User: The target is a bacterial HicB-like antitoxin domain-containing protein.

Target sequence: MLTIEDYEIVIVPSQEKVEHWLYVRFPDIPEILTGGSSIDEAIKNAKEAFDCHREALRKQGKELPEPKRTYALA

Starting nanobody, numbered sequentially along the chain: EVQLLESGGGEVQPGGSLRLSCAASGFTGRIASMSWYRQAPGKQREWVSTIFAAGPTNYAESVKGRFTISRDNAKNTLYLQMSSLRAEDTAVYYCAAEEWFLDPDDPYDEYFILYWGQGTLVTVKP

Folding the sequences together gives this model.
């Protein structure tokens, strides 16, 4: 069973300098693009967005995409 | 060509309401966020509100509880419902959008482009 902890999360600052935003996305779930004005708010919003997206997919009879991760081997 | 077209500005009495609209078109990437800013004469432009692509909203403290941002994803139209308007809300209101691009071959190579509309004037009279 896939949960939010199975996916990579990327947090990047907004290009706009007038207001300080953090964007949050999931590389493997491009439909989810959200953010917040702090790391805590951005993560909270990302959790909510993930849950809503998963539920929307369930109602459509669709599944979350499989996580795709690459590790560097040293 | 990206376009942001604001409308709905006008003159209103204190305590009144207005709804601003911003029609967005011409984007080839995803709209990561849409925002309202405002600029009163002789002042710096200030942030008012933002809605993110996934739905979360944020507001400047000066408008919290009085203004509501919303978006119609099917029409790519941003709204700002303004209530309990005050003289200090008099300003040109600008729509802004941040477009997000991701390299399809590198999920970590991304960039954003910021666009501005031409503005719509809101005047709150004594």
């Amino acid at each position: 069973m896939l949960t939010i902890e199975d996916y990579e999360i990327v947090i990047v600052p907004s290009q706009e300098k007038v207001e300080h935003w953090l964007y949050v996305r999931f590389p493997d779930i491009p439909e989810i693009l959200t953010g917040g004005s702090s790391i805590d708010e951005a993560i909270k919003n990302a959790k909510e967005a993930f849950d809503c997206h998963r539920e929307a997919l369930r109602k459509q009879g669709k599944e979350l995409p499989e996580p795709k991760r690459t590790y560097a081997l040293a | 060509e990206v376009q942001l077209l604001e409308s709905g500005g006008g003159e209103v009495q204190p305590g009144g309401s207005l709804r601003l609209s911003c029609a967005a078109s011409g984007f080839t990437g995803r709209i990561a966020s849409m925002s309202w800013y405002r600029q009163a004469p002789g002042k710096q432009r200030e942030w008012v509100s933002t809605i993110f692509a996934a739905g979360p909203t944020n507001y400047a403290e000066s408008v919290k509880g009085r203004f509501t941002i919303s978006r119609d994803n099917a029409k790519n139209t941003l709204y700002l419902q303004m209530s309990s308007l005050r003289a200090e809300d008099t300003a040109v209101y600008y729509c802004a959008a941040e477009e997000w691009f991701l390299d399809p071959d590198d999920p970590y190579d991304e960039y954003f482009i910021l666009y501005w509309g031409q503005g719509t004037l809101v005047t709150v009279k004594p």

All structures and changes in binding here come from computer predictions, not from lab measurements.

What happens if the binder takes T to V at position 50 and A to Y at position 53?

Reply: Predicted affinity rises, and this design becomes the incumbent, the base for further swaps. Both CDR2 residues keep their target partners, W21 for position 50 and L33 for position 53. Valine replaces a hydroxyl with a methyl and tyrosine offers more surface, so either may suit these hydrophobic neighbours better.

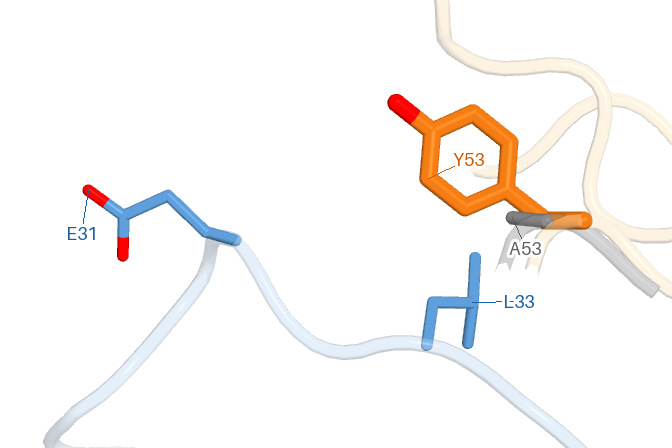
A to Y at position 53, with the old side chain gray, the new one orange and target E31 and L33 blue. Dashes in these pictures mark polar contacts in a single prediction; the discussion ignores those that don't recur across predictions.

User: What about R to Q at position 30 with F to M at position 52?

Reply: The design ranks lower. In CDR1, R30 hydrogen-bonds to the backbone of target P30 and E31, whereas glutamine only grazes target L33. Methionine keeps F52's contacts with target W21, G35 and G36 but misses Y23. The arginine's reach and the flat ring may both matter.

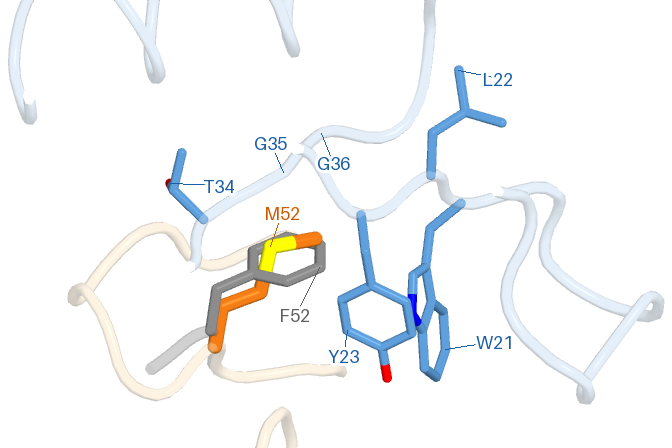
F to M at position 52, among target W21, Y23, G35 and G36.

User: And R to I at position 30, V to T at position 50 and I to K at position 113?

Reply: Predicted affinity falls. The binder cannot be placed reliably, so its new contacts are unknown. Isoleucine cannot supply R30's side-chain hydrogen bonds, and threonine restores polarity beside target W21. I113, in CDR3, has no consistent target partner to lose.

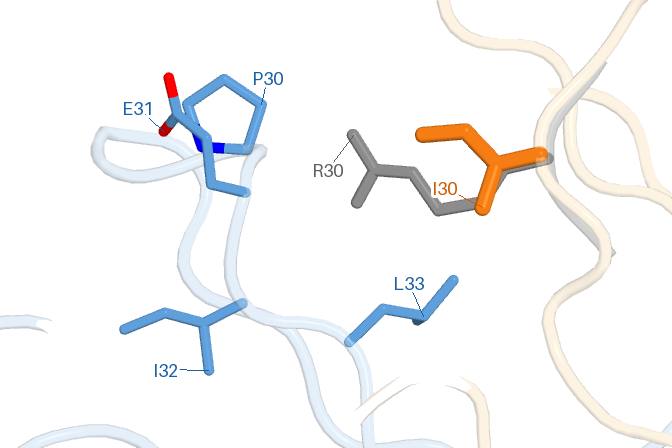
R to I at position 30, near target P30, E31 and L33.

User: How do Y to F at position 108 and L to S at position 114 fare?

Reply: The ranking is essentially unchanged, so the incumbent stays. Phenylalanine gives up Y108's hydrogen bond to target E8 and its contact with P27, resting on V10 instead. Serine retains little of L114's contact with target E16. These CDR3 contacts appear replaceable, unless the swaps offset each other.

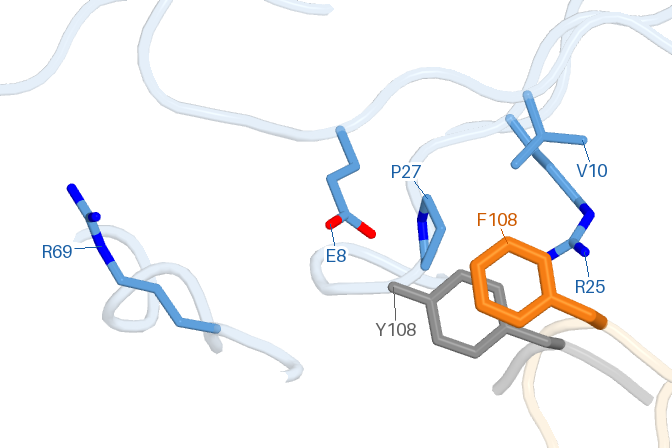
Y to F at position 108, with target E8, V10 and P27.

User: Take P to Q at position 56, E to D at position 110 and L to A at position 114.

Reply: This design ranks higher, and all three swaps carry forward. Glutamine lies against target N45, as proline does, and adds a hydrogen bond to target T34. The shorter aspartate preserves the salt bridge to target R25, while alanine lets go of target E16. The new hydrogen bond is a plausible source of the gain, though no swap is tested alone.

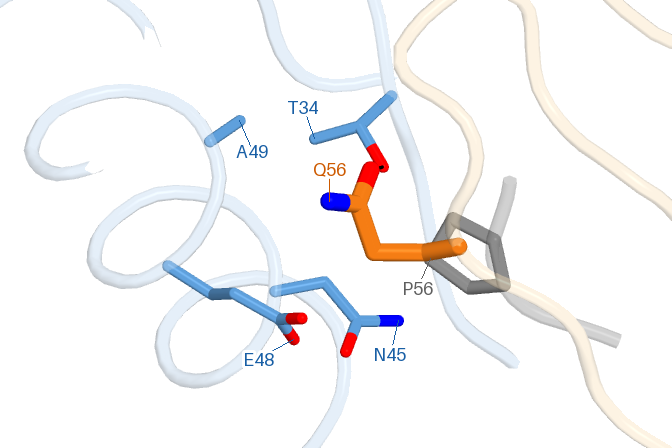
P to Q at position 56, beside target T34 and N45.

User: What follows from F to I at position 52 and E to K at position 98?

Reply: Predicted affinity falls sharply, and no trustworthy binding arrangement emerges. In the incumbent, F52 spreads over target W21, Y23 and the strand from T34 to G36, while CDR3's E98 hydrogen-bonds to target Y23 and the Q15 backbone. Removing the ring and reversing the charge probably disrupts this central patch.

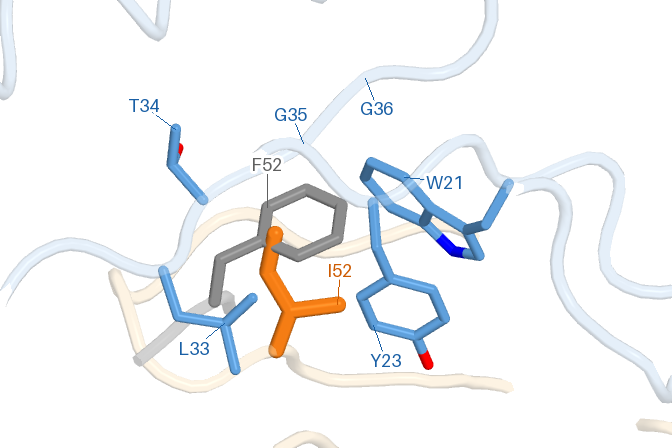
F to I at position 52, with target W21, Y23 and T34 to G36.

User: Consider S to L at position 33, Q to G at position 56 and E to Y at position 98.

Reply: That ranks far lower, with a modelled complex too uncertain to interpret. Binder S33 and E98 both hydrogen-bond to target Y23 in the incumbent, and bulkier replacements may crowd it. Glycine also removes the side chain that bonds to target T34.

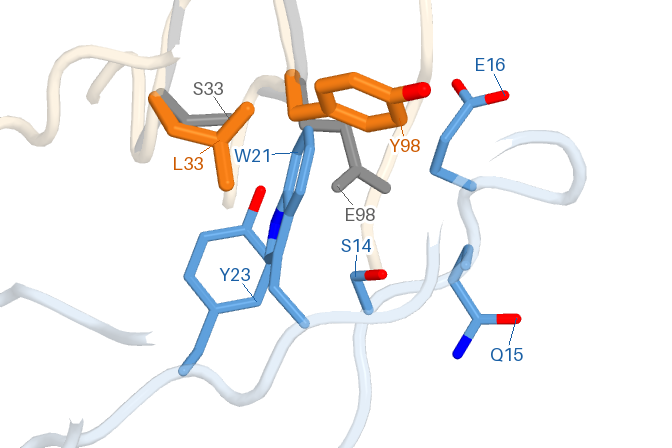
E to Y at position 98 and S to L at position 33, overlaid on the incumbent's pose near target Q15, W21 and Y23.

User: What do A to V at position 32 and A to F at position 54 do?

Reply: They are expected to reduce affinity greatly. Valine still touches target Y23 and L33. Phenylalanine reaches target I32 and A49, but A54's backbone-to-backbone hydrogen bond with target L33 disappears, as does binder Y53's contact there. The large ring may prevent the two backbones from pairing.

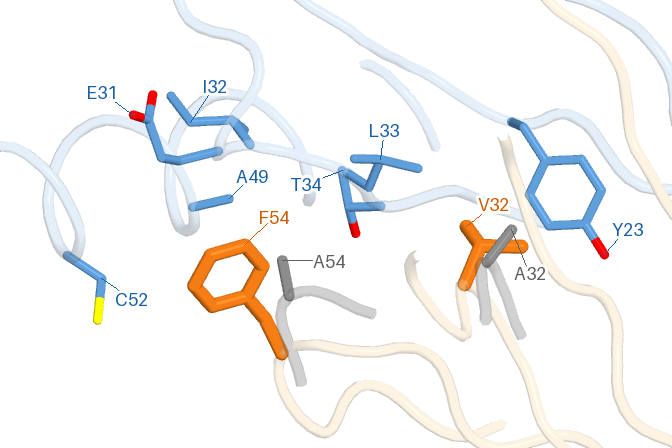
A to F at position 54 and A to V at position 32, with target Y23, I32, L33 and A49.

User: How about R to L at position 30, A to L at position 32 and V to I at position 50?

Reply: Predicted affinity falls steeply. Positions 32 and 50 keep their partners, while L30 leans on target L33 without arginine's hydrogen bond to the target's P30 backbone. In CDR3, P107 and Y108 lose their bonds to target R25 and E8, respectively, so the added bulk may shift how the binder sits.

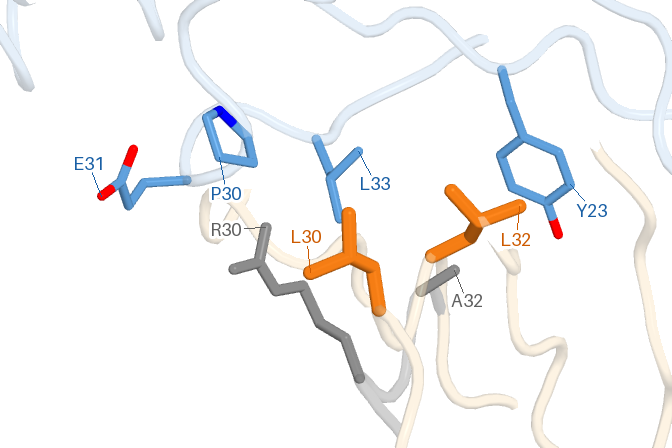
A to L at position 32 and R to L at position 30, near target Y23, P30 and L33.

User: And Q to S at position 56 with D to G at position 109?

Reply: It ranks lower. Serine keeps glutamine's contacts with target T34 and N45, and glycine gives up only a faint touch on target R25. Binder Y108 slips off target P27, but the contacts offer no clear explanation.

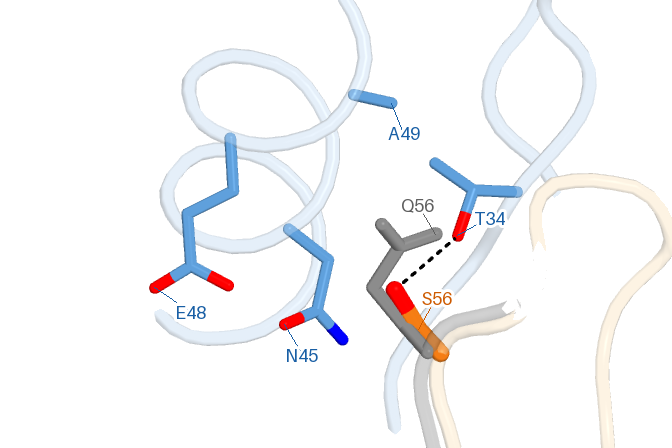
Q to S at position 56, beside target T34 and N45.

User: Suppose Q to S at position 56 comes with D to E at position 110.

Reply: Then predicted affinity falls a long way. Serine again bonds to target T34 but no longer rests on N45. Glutamate keeps the salt bridge to target R25 and adds contact with V12. These modest changes don't account for so large a drop.

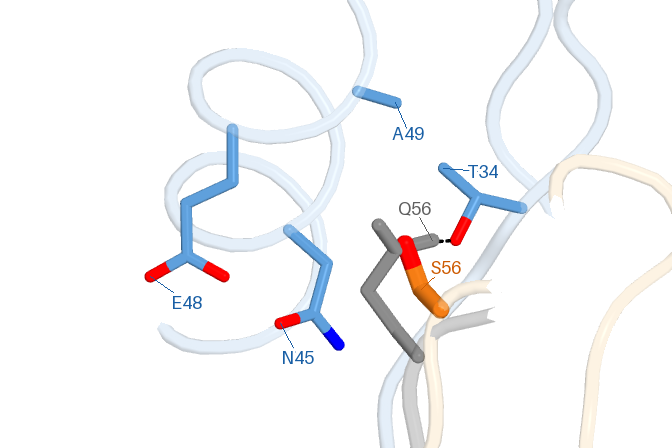
Q to S at position 56, with target T34, N45, E48 and A49.

User: What of R to Y at position 30, N to R at position 58 and W to V at position 100?

Reply: The combination is expected to reduce affinity. R58 replaces asparagine's hydrogen bond to target E41 with a salt bridge and also bonds to target S37. However, tyrosine loses the bond to the target's P30 backbone, and valine surrenders most of W100's packing against target R25 and L33. Those losses may outweigh any benefit at position 58.

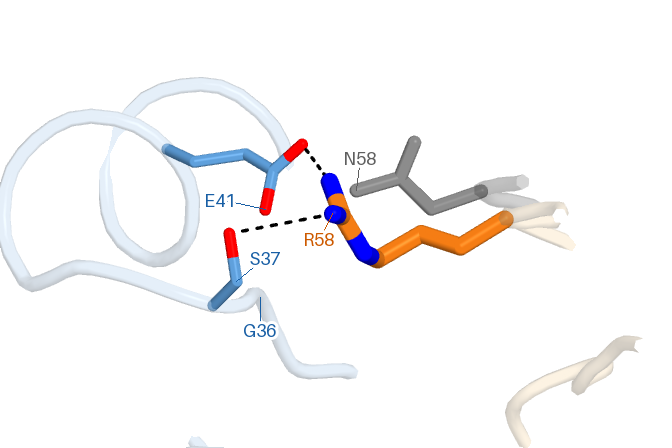
N to R at position 58, near target G36, S37 and E41.

User: Where do S to D at position 35 and F to L at position 112 leave the design?

Reply: It ranks below the incumbent. Aspartate forms a hydrogen bond to target W21, which serine scarcely reaches. Leucine keeps F112's contacts with target Q15 and Y23 but loses V12. The smaller hydrophobic surface could be responsible, as could the cost of placing a charge in the interface.

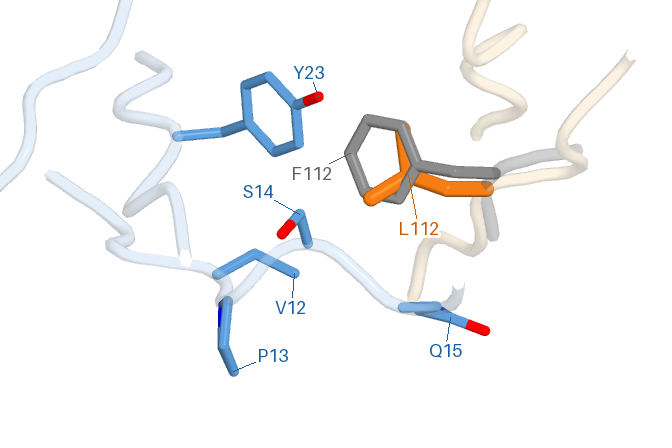
F to L at position 112, with target V12, Q15 and Y23.

User: Take R to I at position 30, Q to N at position 56 and D to E at position 110.

Reply: A large fall in predicted affinity follows. Isoleucine loses the bond to the target's P30 backbone. Asparagine keeps target T34 and N45 and adds a bond to the G35 backbone, while glutamate still pairs with target R25. Losing binder R30 is the visible cost, but the other swaps may contribute.

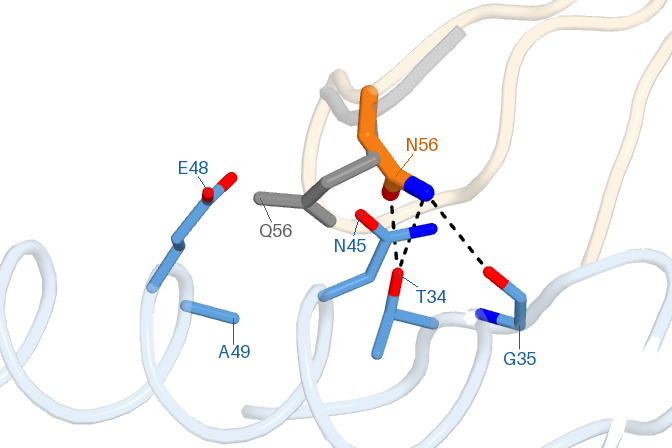
Q to N at position 56, beside target T34, G35 and N45.

User: What if Q to N at position 56 is paired with W to Y at position 100?

Reply: The design ranks much lower. Asparagine makes the contacts just described, and tyrosine covers target R25 and L33 like tryptophan while adding a hydrogen bond to R25. The contacts leave the drop unexplained, and show that extra hydrogen bonds need not raise predicted affinity.

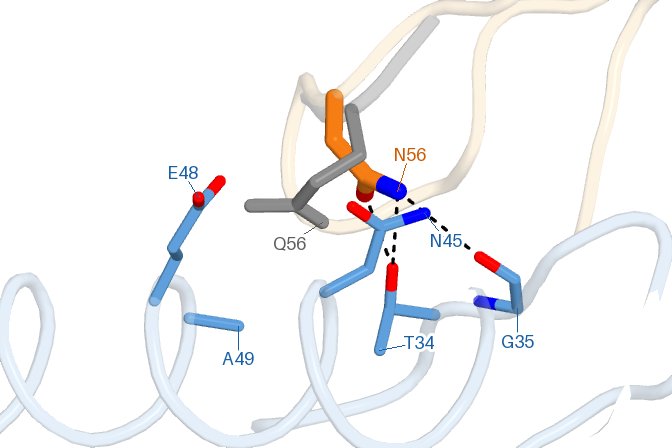
Q to N at position 56, with target T34, G35, N45 and A49.

User: And A to F at position 54 with F to T at position 112?

Reply: Predicted affinity falls heavily. F54 reaches target I32, A49 and H53, again at the expense of the backbone bond to target L33. Threonine loses target V12 and only brushes Q15 and Y23. Both designs containing F54 suggest that its extra packing is a poor trade for backbone pairing.

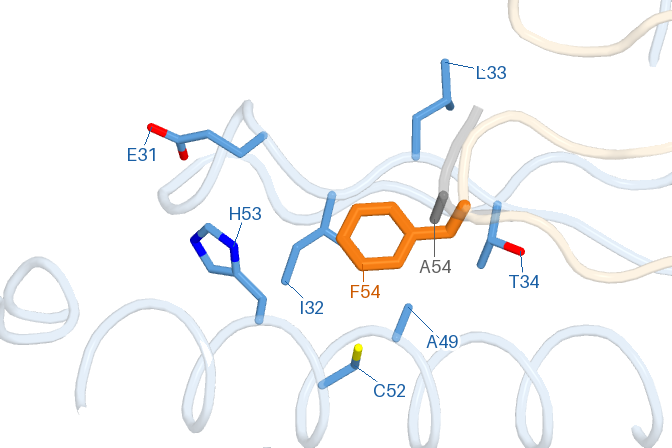
A to F at position 54, among target I32, L33, A49 and H53.

User: How do V to G at position 50 and Y to L at position 108 compare?

Reply: They are expected to reduce affinity substantially. Glycine has no side chain to replace valine against target W21. Leucine loses Y108's bond to target E8 and only skims V10 and P27. Since the earlier F108 design holds its rank without that bond, lost packing at either position seems the likelier cause.

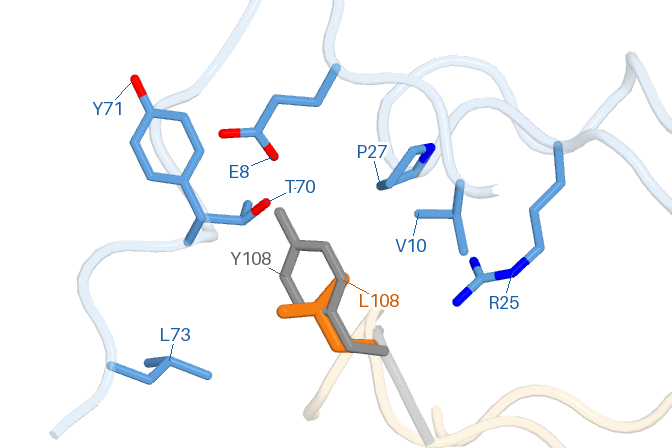
Y to L at position 108, near target E8, V10 and P27.

User: What about P to N at position 107 and Y to F at position 108?

Reply: This pair is expected to enhance affinity, and the design becomes the incumbent. Asparagine keeps proline's backbone hydrogen bond to target R25 and adds one from its side chain. Phenylalanine stays on target V10 while releasing E8 and P27, and binder L102 now meets target R25. With F108 roughly neutral in an earlier pairing, N107 is the more probable contributor, though it is not isolated.

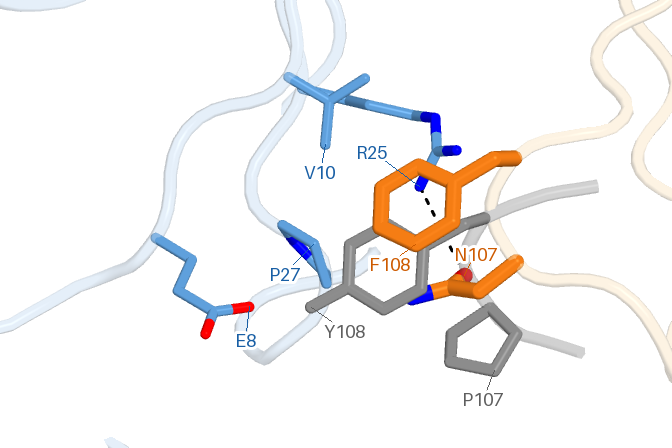
Y to F at position 108 and P to N at position 107, with target E8, V10, R25 and P27.

User: And N to S at position 58 with N to D at position 107?

Reply: Predicted affinity falls, so neither swap is kept. Serine maintains the hydrogen bond to target E41 and adds one to S37. Aspartate might seem a natural partner for target R25, yet it makes no stable target contact, and binder L102 loses R25 too. That loosening may explain the result.

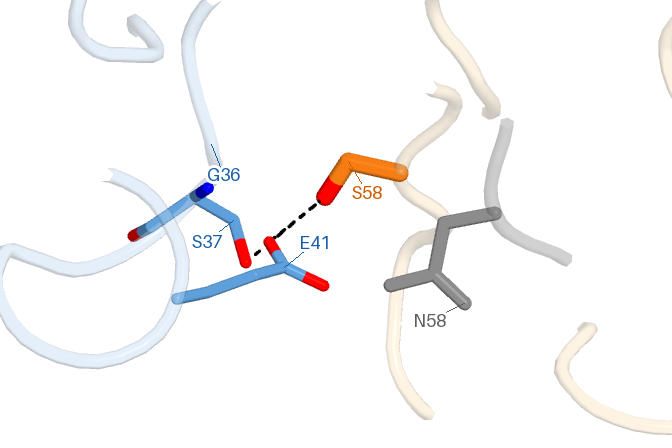
N to S at position 58, beside target G36, S37 and E41.

User: Which design is best overall, and what does this target want from a binder?

Reply: The incumbent, carrying V50, Y53, Q56, N107, F108, D110 and A114, ranks far higher than the starting nanobody.

Its sequence: EVQLLESGGGEVQPGGSLRLSCAASGFTGRIASMSWYRQAPGKQREWVSVIFYAGQTNYAESVKGRFTISRDNAKNTLYLQMSSLRAEDTAVYYCAAEEWFLDPDDNFDDYFIAYWGQGTLVTVKP

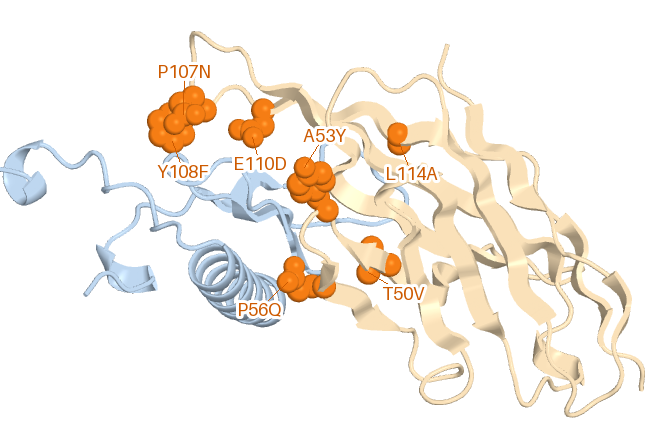
The whole final complex, with the target pale blue, the binder pale orange and side chains that differ from the start as orange spheres.

The predictions favor hydrophobic cover over target W21, Y23 and L33. The binder supplies it with aromatic rings at 52, 100 and 112, supported by A32, W47, V50 and Y53. Within this patch, a small hydroxyl at 33 and glutamate at 98 hydrogen-bond to target Y23, and alanine at 54 leaves room for backbone pairing with target L33.

Around that core, they favor arginine at 30 for the target's P30 backbone, glutamine at 56 for target T34 and N45, and asparagine at 58 for target E41. Target R25 is best served by a neutral amide at 107 and aspartate at 110, with an aromatic ring at 108 resting on target V10. Position 114 appears to tolerate small residues.

Because the swaps come in groups, individual preferences remain inferences. The predictions argue against replacing R30 or E98, adding bulk at 32, 33 or 54, shortening Q56, stripping the side chain from 50, putting an acid at 107, or shrinking the aromatic side chains that cover the core.